The surface this nanobody covers is a patch of short strands and loops on Cbp5, a choline-binding protein from Streptococcus. Tryptophan and tyrosine rings lie there alongside aspartates and a lysine, so the site offers both greasy and charged partners. All structures and binding outcomes here are predictions, with no experiment behind them.

The target, which may be one domain of the full protein: MASNCSGAMKASTWVYDKGEWYYVSSSGAMLANDWVKDNGKWYYLASSGKMLRNTYTPDGYYVGKSGAWQ

The starting nanobody: QVQLVESGGGLVQAGGSLRLSCGASGTSFIISSMGWYRQASGKQRELVASINSYGSTLYADSVKGRFTISRDNAKNTVYLQMNSLKPEDTAVYYCKALLSAGGDLYIYWGQGTQVTVSS

Predicted starting complex, target first:
Amino acid sequence: MASNCSGAMKASTWVYDKGEWYYVSSSGAMLANDWVKDNGKWYYLASSGKMLRNTYTPDGYYVGKSGAWQ
Amino acid sequence: QVQLVESGGGLVQAGGSLRLSCGASGTSFIISSMGWYRQASGKQRELVASINSYGSTLYADSVKGRFTISRDNAKNTVYLQMNSLKPEDTAVYYCKALLSAGGDLYIYWGQGTQVTVSS
Repeated sequence: MASNCSGAMKASTWVYDKGEWYYVSSSGAMLANDWVKDNGKWYYLASSGKMLRNTYTPDGYYVGKSGAWQ
Repeated sequence: QVQLVESGGGLVQAGGSLRLSCGASGTSFIISSMGWYRQASGKQRELVASINSYGSTLYADSVKGRFTISRDNAKNTVYLQMNSLKPEDTAVYYCKALLSAGGDLYIYWGQGTQVTVSS
């Protein structure tokens, strides 16, 4: 899982809330229904913004225990 | 390099229909997932519909029952049939393609096609 870097004006960041991870863009928008590459690994954010783990994404790719694809 | 070309957008009256097409070129790789996203002026780009290589589909709640996504794997083309259009469907519609190769994912976007639904 990517580190929680300080929210510089243009940096995107992971946010942990109530046991789930979310990815917030530099504009403050929460990613949903999309992939993000972080530190060399790919993660999928569901419609709720939640990072999927131990499941197949709608695109048909499996994400593991950490949320990373493969 | 993969290029995505959307077509079929335009102006239509509320209650009408449009069919969007998006063809992918420039790759010998099988495209694993294709879909449509839309962005209304001043808003975030949002998922409309996607379809993976197994035929499994995902729709935004706002379009379920009105829009149908399909694909032709032989042509690397995805279609979006949009029925019962509403003014709130007005947006630029972008085709998206996702493929895996060499242990990585590649995401490609089209240039977008305007859909305008008049009341």

Residues are numbered sequentially along each chain, without an antibody numbering scheme. Each round makes one or more swaps in the reference, the best design so far, and is compared with it.

## Round 1: L58W, S100V and D104W

In the binder's CDR2, Leu58 rests against the target's Pro58. In CDR3, Ser100 lies against target Tyr61 and Trp69, its backbone hydrogen-bonding to Tyr61, while Asp104 forms a salt bridge with Lys37 and a hydrogen bond with Trp42.

With all three replaced, predicted affinity falls sharply, and no reliable binding pose emerges. Losing the charge pair is a plausible cause, but the swaps cannot be judged separately.

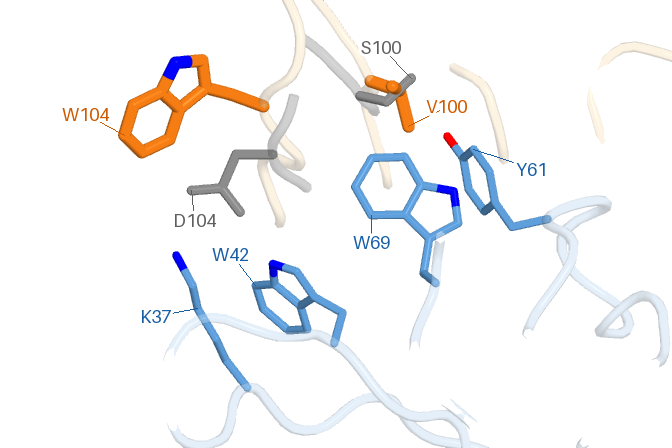
D104W and S100V, overlaid on the reference pose near target Lys37, Trp42, Tyr61 and Trp69, with old side chains gray, new ones orange and target residues blue. These views use one predicted model apiece and draw its polar contacts as dashes; the description keeps to bonds found in a majority of the models.

## Round 2: N52E

Asn52, in CDR2, hydrogen-bonds to the backbone of the target's Pro58 and sits against Asp59.

Glutamate scores below the reference, and its placement is uncertain. It probably suffers from bringing a negative charge close to Asp59, and it also lacks the hydrogen-bond donor that asparagine offers.

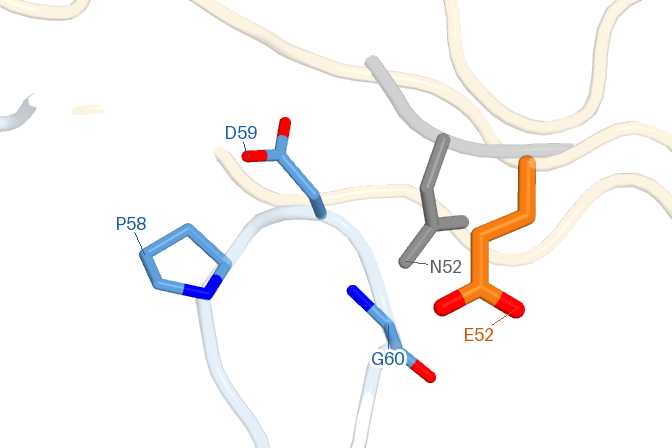
N52E beside the target's Pro58, Asp59 and Gly60.

## Round 3: L105V

The binder's Leu105, in CDR3, nestles among the target's Trp35, Trp42, Tyr61 and Trp69.

Valine is predicted to diminish binding greatly, leaving no dependable model of the complex. It is just as nonpolar but one carbon shorter, so it may fail to reach into this aromatic cluster.

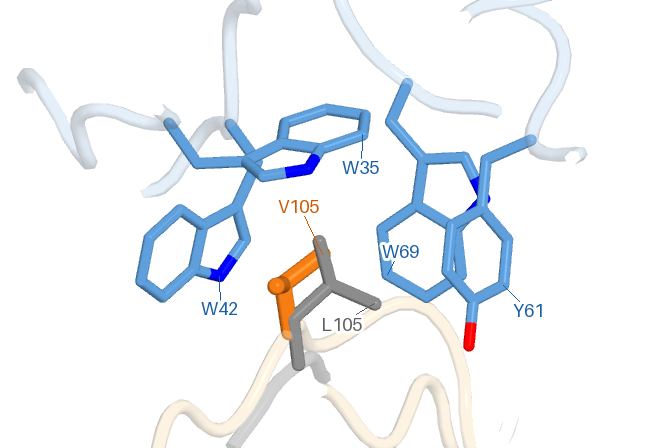
L105V, overlaid on the reference pose among target Trp35, Trp42, Tyr61 and Trp69.

## Round 4: S33I

Ser33, in CDR1, sits against the target's Asp59 and hydrogen-bonds to it.

The variant comes out far behind in the prediction, without a settled pose. A small hydroxyl suits a carboxylate neighbour, whereas isoleucine would likely crowd it and offer no hydrogen bond in return.

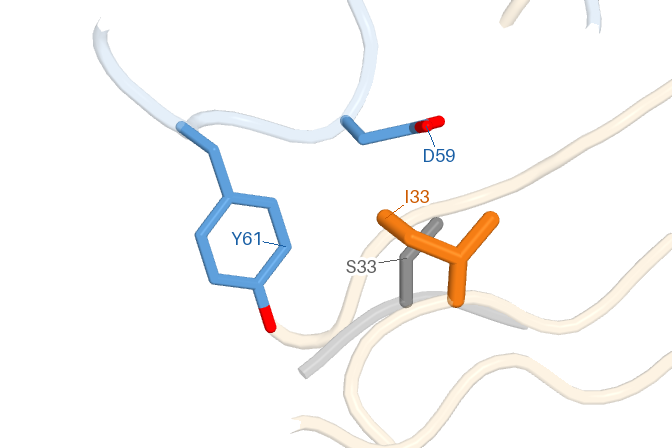
S33I near the target's Asp59 and Tyr61.

## Round 5: S32F, D104F and L105F

Phenylalanine replaces three binder residues. Ser32, in CDR1, touches and hydrogen-bonds to target Tyr61. Asp104 holds Lys37 and Trp42, and Leu105 occupies the aromatic cluster.

Predicted affinity decreases steeply, and the binder cannot be placed with confidence. Rings can stack well on rings, but these may be too bulky, and they remove polar bonds too.

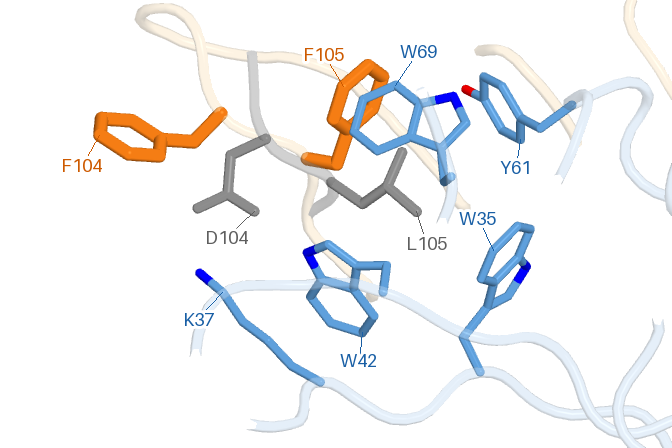
L105F and D104F, overlaid on the reference pose with target Trp35, Lys37, Trp42, Tyr61 and Trp69.

## Round 6: L105I

Leu105, surrounded by the target's Trp35, Trp42, Tyr61 and Trp69, is exchanged for its isomer.

Isoleucine scores below the reference and gives no trustworthy pose. Like valine, it branches right next to the backbone. Since it matches leucine in size, the result suggests that shape matters here as well as volume.

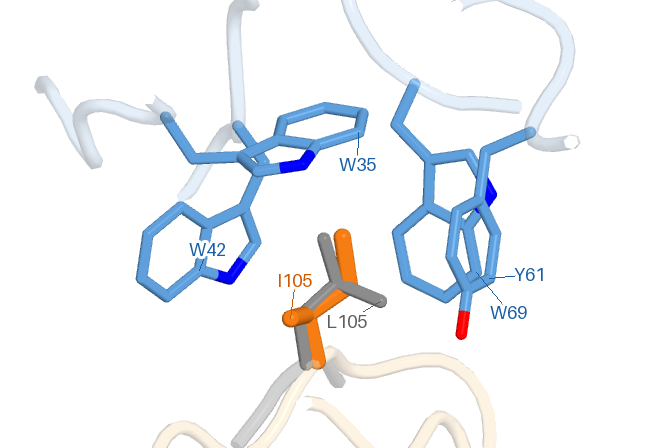
L105I among the target's Trp35, Trp42, Tyr61 and Trp69.

## Round 7: S53L

Ser53 belongs to CDR2 and has no lasting contact with the target.

Predicted affinity rises, and S53L becomes part of the reference. The leucine makes no consistent contact either, so the interface does not explain the gain.

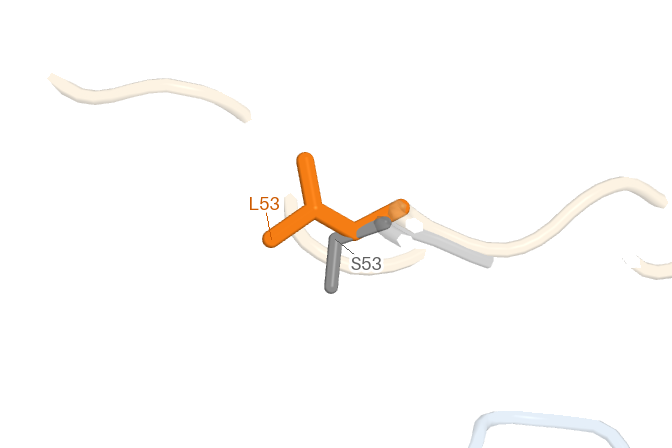
S53L, with no target residue close enough to be drawn.

## Round 8: L98V

Leu98, in CDR3, lies against the target's Trp35, Asp59 and Tyr61.

The variant scores about level with the reference and is not kept. Valine retains only the Asp59 contact, and the binder's framework residue Gln44 leaves target Ala29. Meanwhile, binder Ser32 gains a hydrogen bond to the backbone of Asp59, and the Ser100 backbone bond to Tyr61, missing from the current reference, returns. These gains may offset the lost packing.

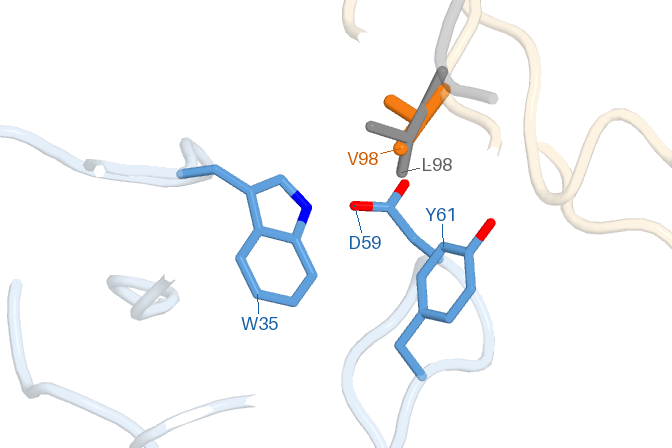
L98V with the target's Trp35, Asp59 and Tyr61.

## Round 9: G103A, D104S and L105I

Three neighbours in CDR3 change together. Gly103 only grazes the target's Trp69, Asp104 bonds to Lys37 and Trp42, and Leu105 sits among the rings.

The combination scores far below the reference, with no convincing pose. L105I was already unfavorable alone, and giving up the salt bridge or glycine's flexibility may add to the cost.

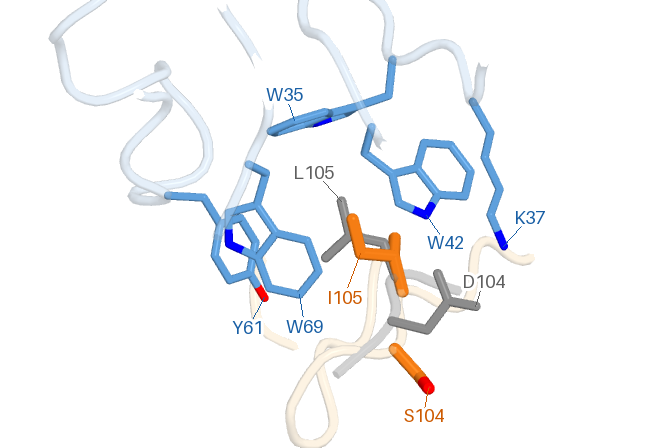
L105I and D104S, overlaid on the reference pose near target Trp35, Lys37, Trp42, Tyr61 and Trp69.

## Round 10: I107Q

In the current reference, Ile107 of CDR3 leans on the target's Trp42.

Glutamine comes out behind in the prediction. It settles against Trp35 and hydrogen-bonds to that residue's backbone, but the Trp42 contact disappears. So do the salt bridge from binder Lys96 to target Asp34 and the contact between binder Gln44 and target Ala29. The new bond apparently does not repay these losses.

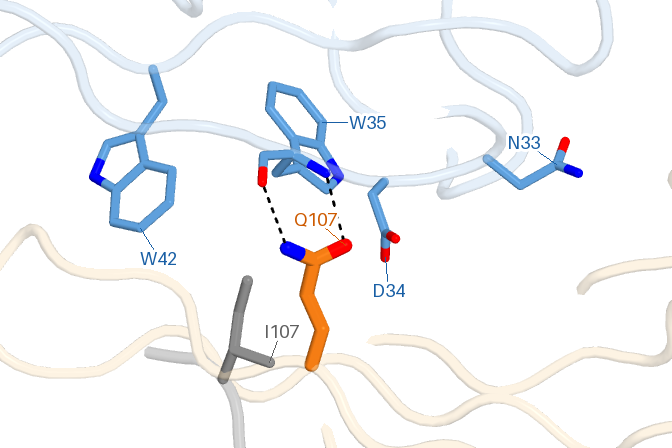
I107Q near the target's Asn33, Asp34, Trp35 and Trp42.

## Round 11: L99T

Leu99, in CDR3, just brushes the target's Tyr61.

The swap is predicted to boost binding and joins S53L in the reference. Threonine has equally little contact with Tyr61, but the neighbouring Ser100 regains its backbone hydrogen bond to that tyrosine. The benefit may therefore come from how the loop is held.

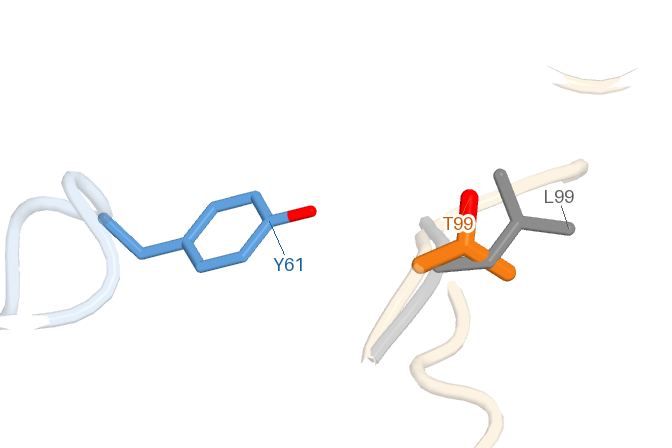
L99T beside the target's Tyr61.

## Round 12: S33K, L98W and D104Y

The binder's Ser33 hydrogen-bonds to target Asp59, Leu98 touches Trp35, Asp59 and Tyr61, and Asp104 bonds to Lys37 and Trp42.

Predicted affinity falls a long way, and no clear pose remains. Lysine could in principle pair with Asp59, but all three replacements are larger, and crowding or the lost salt bridge may outweigh any attraction.

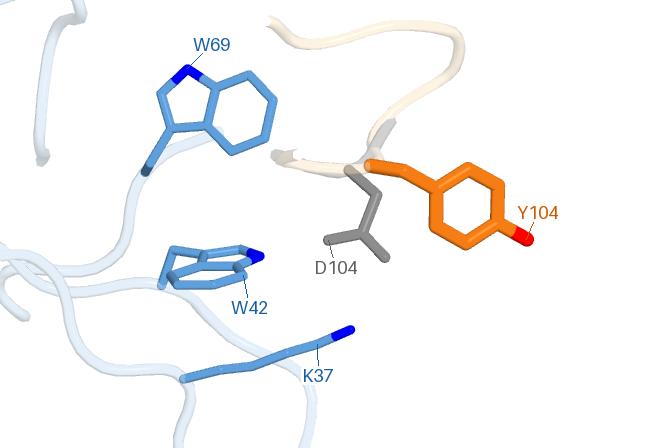
D104Y, overlaid on the reference pose with target Lys37, Trp42 and Trp69.

## Round 13: S28T

Ser28, in CDR1, makes no regular contact with the target.

Predicted affinity is essentially unchanged, and the reference keeps its serine. Threonine also stays clear of the target, as might be expected of a conservative swap outside the interface.

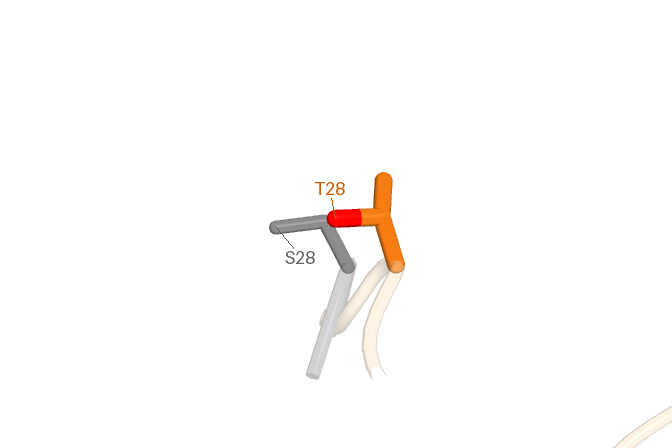
S28T, with no target residue near enough to be shown.

## Round 14: S56N, K96R and L98V

Ser56, in CDR2, has no persistent partner on the target. In CDR3, Lys96 forms a salt bridge with target Asp34, and Leu98 touches Trp35, Asp59 and Tyr61.

Predicted affinity increases, and all three swaps enter the reference. Arg96 pairs with Asp59 instead of Asp34, Val98 touches Asp59 and Tyr61, and Asn56 makes no stable contact. Binder Ser32 trades its hydrogen bond to Tyr61 for one to the backbone of Asp59. The tighter grip around Asp59 may explain the gain, though this round alone cannot credit any one swap.

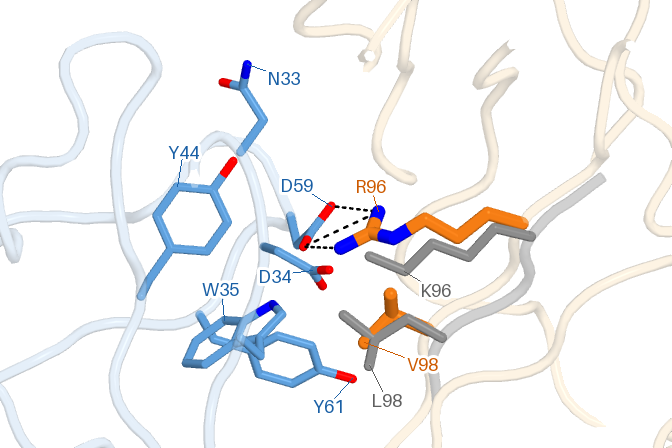
L98V and K96R with the target's Asn33, Asp34, Trp35, Tyr44, Asp59 and Tyr61.

## Round 15: V98Y, S100H and D104Y

Val98 rests on the target's Asp59 and Tyr61. Ser100 touches Tyr61 and Trp69, bonding to Tyr61 through both backbone and side chain, and Asp104 still holds Lys37 and Trp42.

This set is predicted to diminish binding severely, and its pose is unreliable. Three new rings may overfill a close-fitting interface, and the salt bridge to Lys37 is again given up.

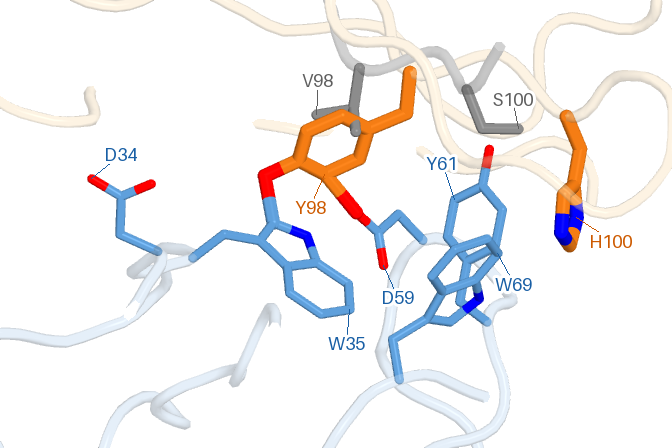
V98Y and S100H near the target's Asp34, Trp35, Asp59, Tyr61 and Trp69.

## Round 16: N52K, V98I and L105N

Asn52 hydrogen-bonds to the backbone of target Pro58 and touches Asp59 and Gly60. Val98 meets Asp59 and Tyr61, and Leu105 fills the aromatic cluster.

The variant comes out well behind in the prediction, with no secure placement. A polar amide among the rings is a likely culprit, given that even nonpolar substitutes for Leu105 fare poorly, but the other swaps may contribute.

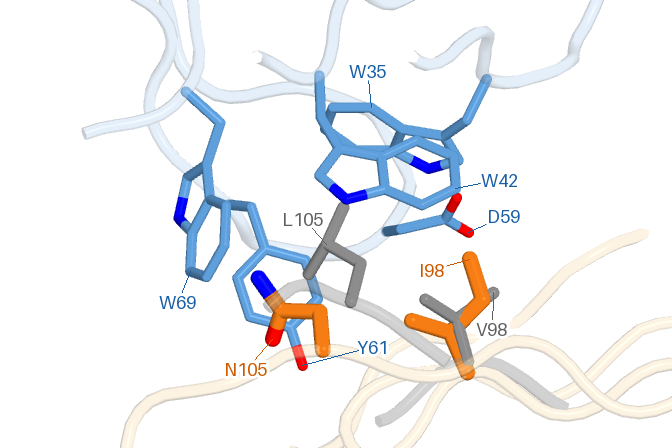
L105N and V98I, overlaid on the reference pose with target Trp35, Trp42, Asp59, Tyr61 and Trp69.

## Round 17: R96K

Arg96, which forms a salt bridge with the target's Asp59, reverts to lysine while Asn56 and Val98 stay.

Predicted affinity decreases, so arginine is retained. The lysine pairs with Asp34 again. This isolates position 96 and shows that arginine helps in this background, probably because its longer, forked side chain is better able to engage Asp59.

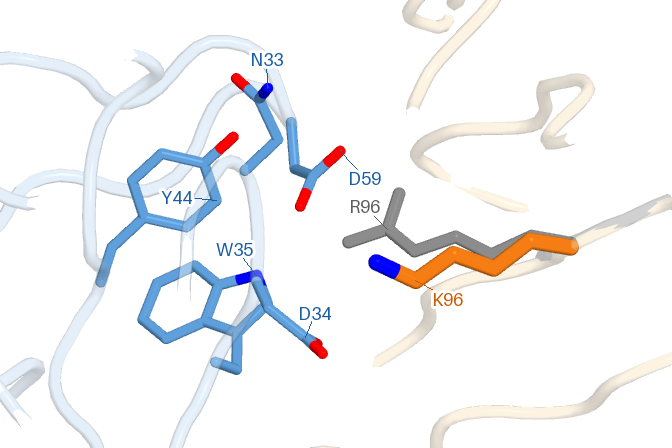
R96K with the target's Asn33, Asp34, Trp35, Tyr44 and Asp59.

## What this target wants

The best design is the one from round 14, carrying S53L, S56N, K96R, L98V and L99T. It scores far above the starting nanobody, although its predicted interface is only moderately confident.

Its sequence: QVQLVESGGGLVQAGGSLRLSCGASGTSFIISSMGWYRQASGKQRELVASINLYGNTLYADSVKGRFTISRDNAKNTVYLQMNSLKPEDTAVYYCRAVTSAGGDLYIYWGQGTQVTVSS

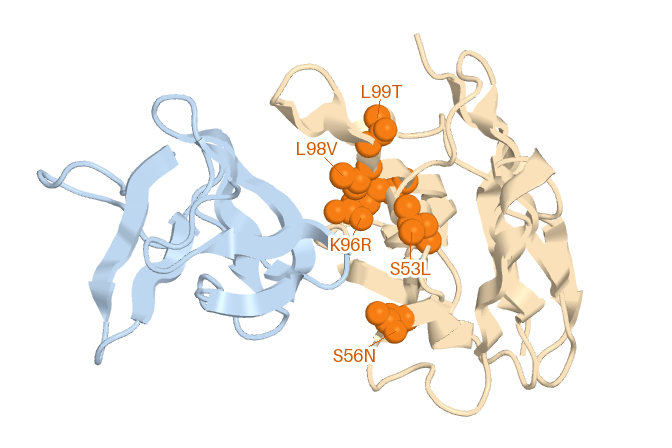
The whole final complex, with the target pale blue, the binder pale orange and side chains that differ from the start as orange spheres.

The predictions favor nonpolar side chains of the right shape against the target's rings. Leucine at binder position 105 fits among Trp35, Trp42, Tyr61 and Trp69, with isoleucine at 107 against Trp35 and Trp42. Leucine or valine serves at 98.

Around the target's Asp59, they favor hydrogen-bond donors and a well-placed positive charge: Ser33, Asn52 and Arg96, with Ser32 bonding to its backbone. Ser100 and Asp104 also look worth keeping, for their bonds to Tyr61 and to Lys37 and Trp42 respectively, though neither was changed alone. The framework contributes in the final model too, with binder Tyr37 and Leu47 at target Asn33, and Arg45 paired with Asp34. Leu53 and Thr99 help despite having little or no direct contact.

The predictions disfavor valine or isoleucine at 105, glutamine at 107, and a negative charge at 52 or a bulky hydrophobe at 33, both beside Asp59. Adding aromatic residues to this aromatic site is tempting, but every combination that did so scores far below its reference, with the caveat that each also removed Asp104.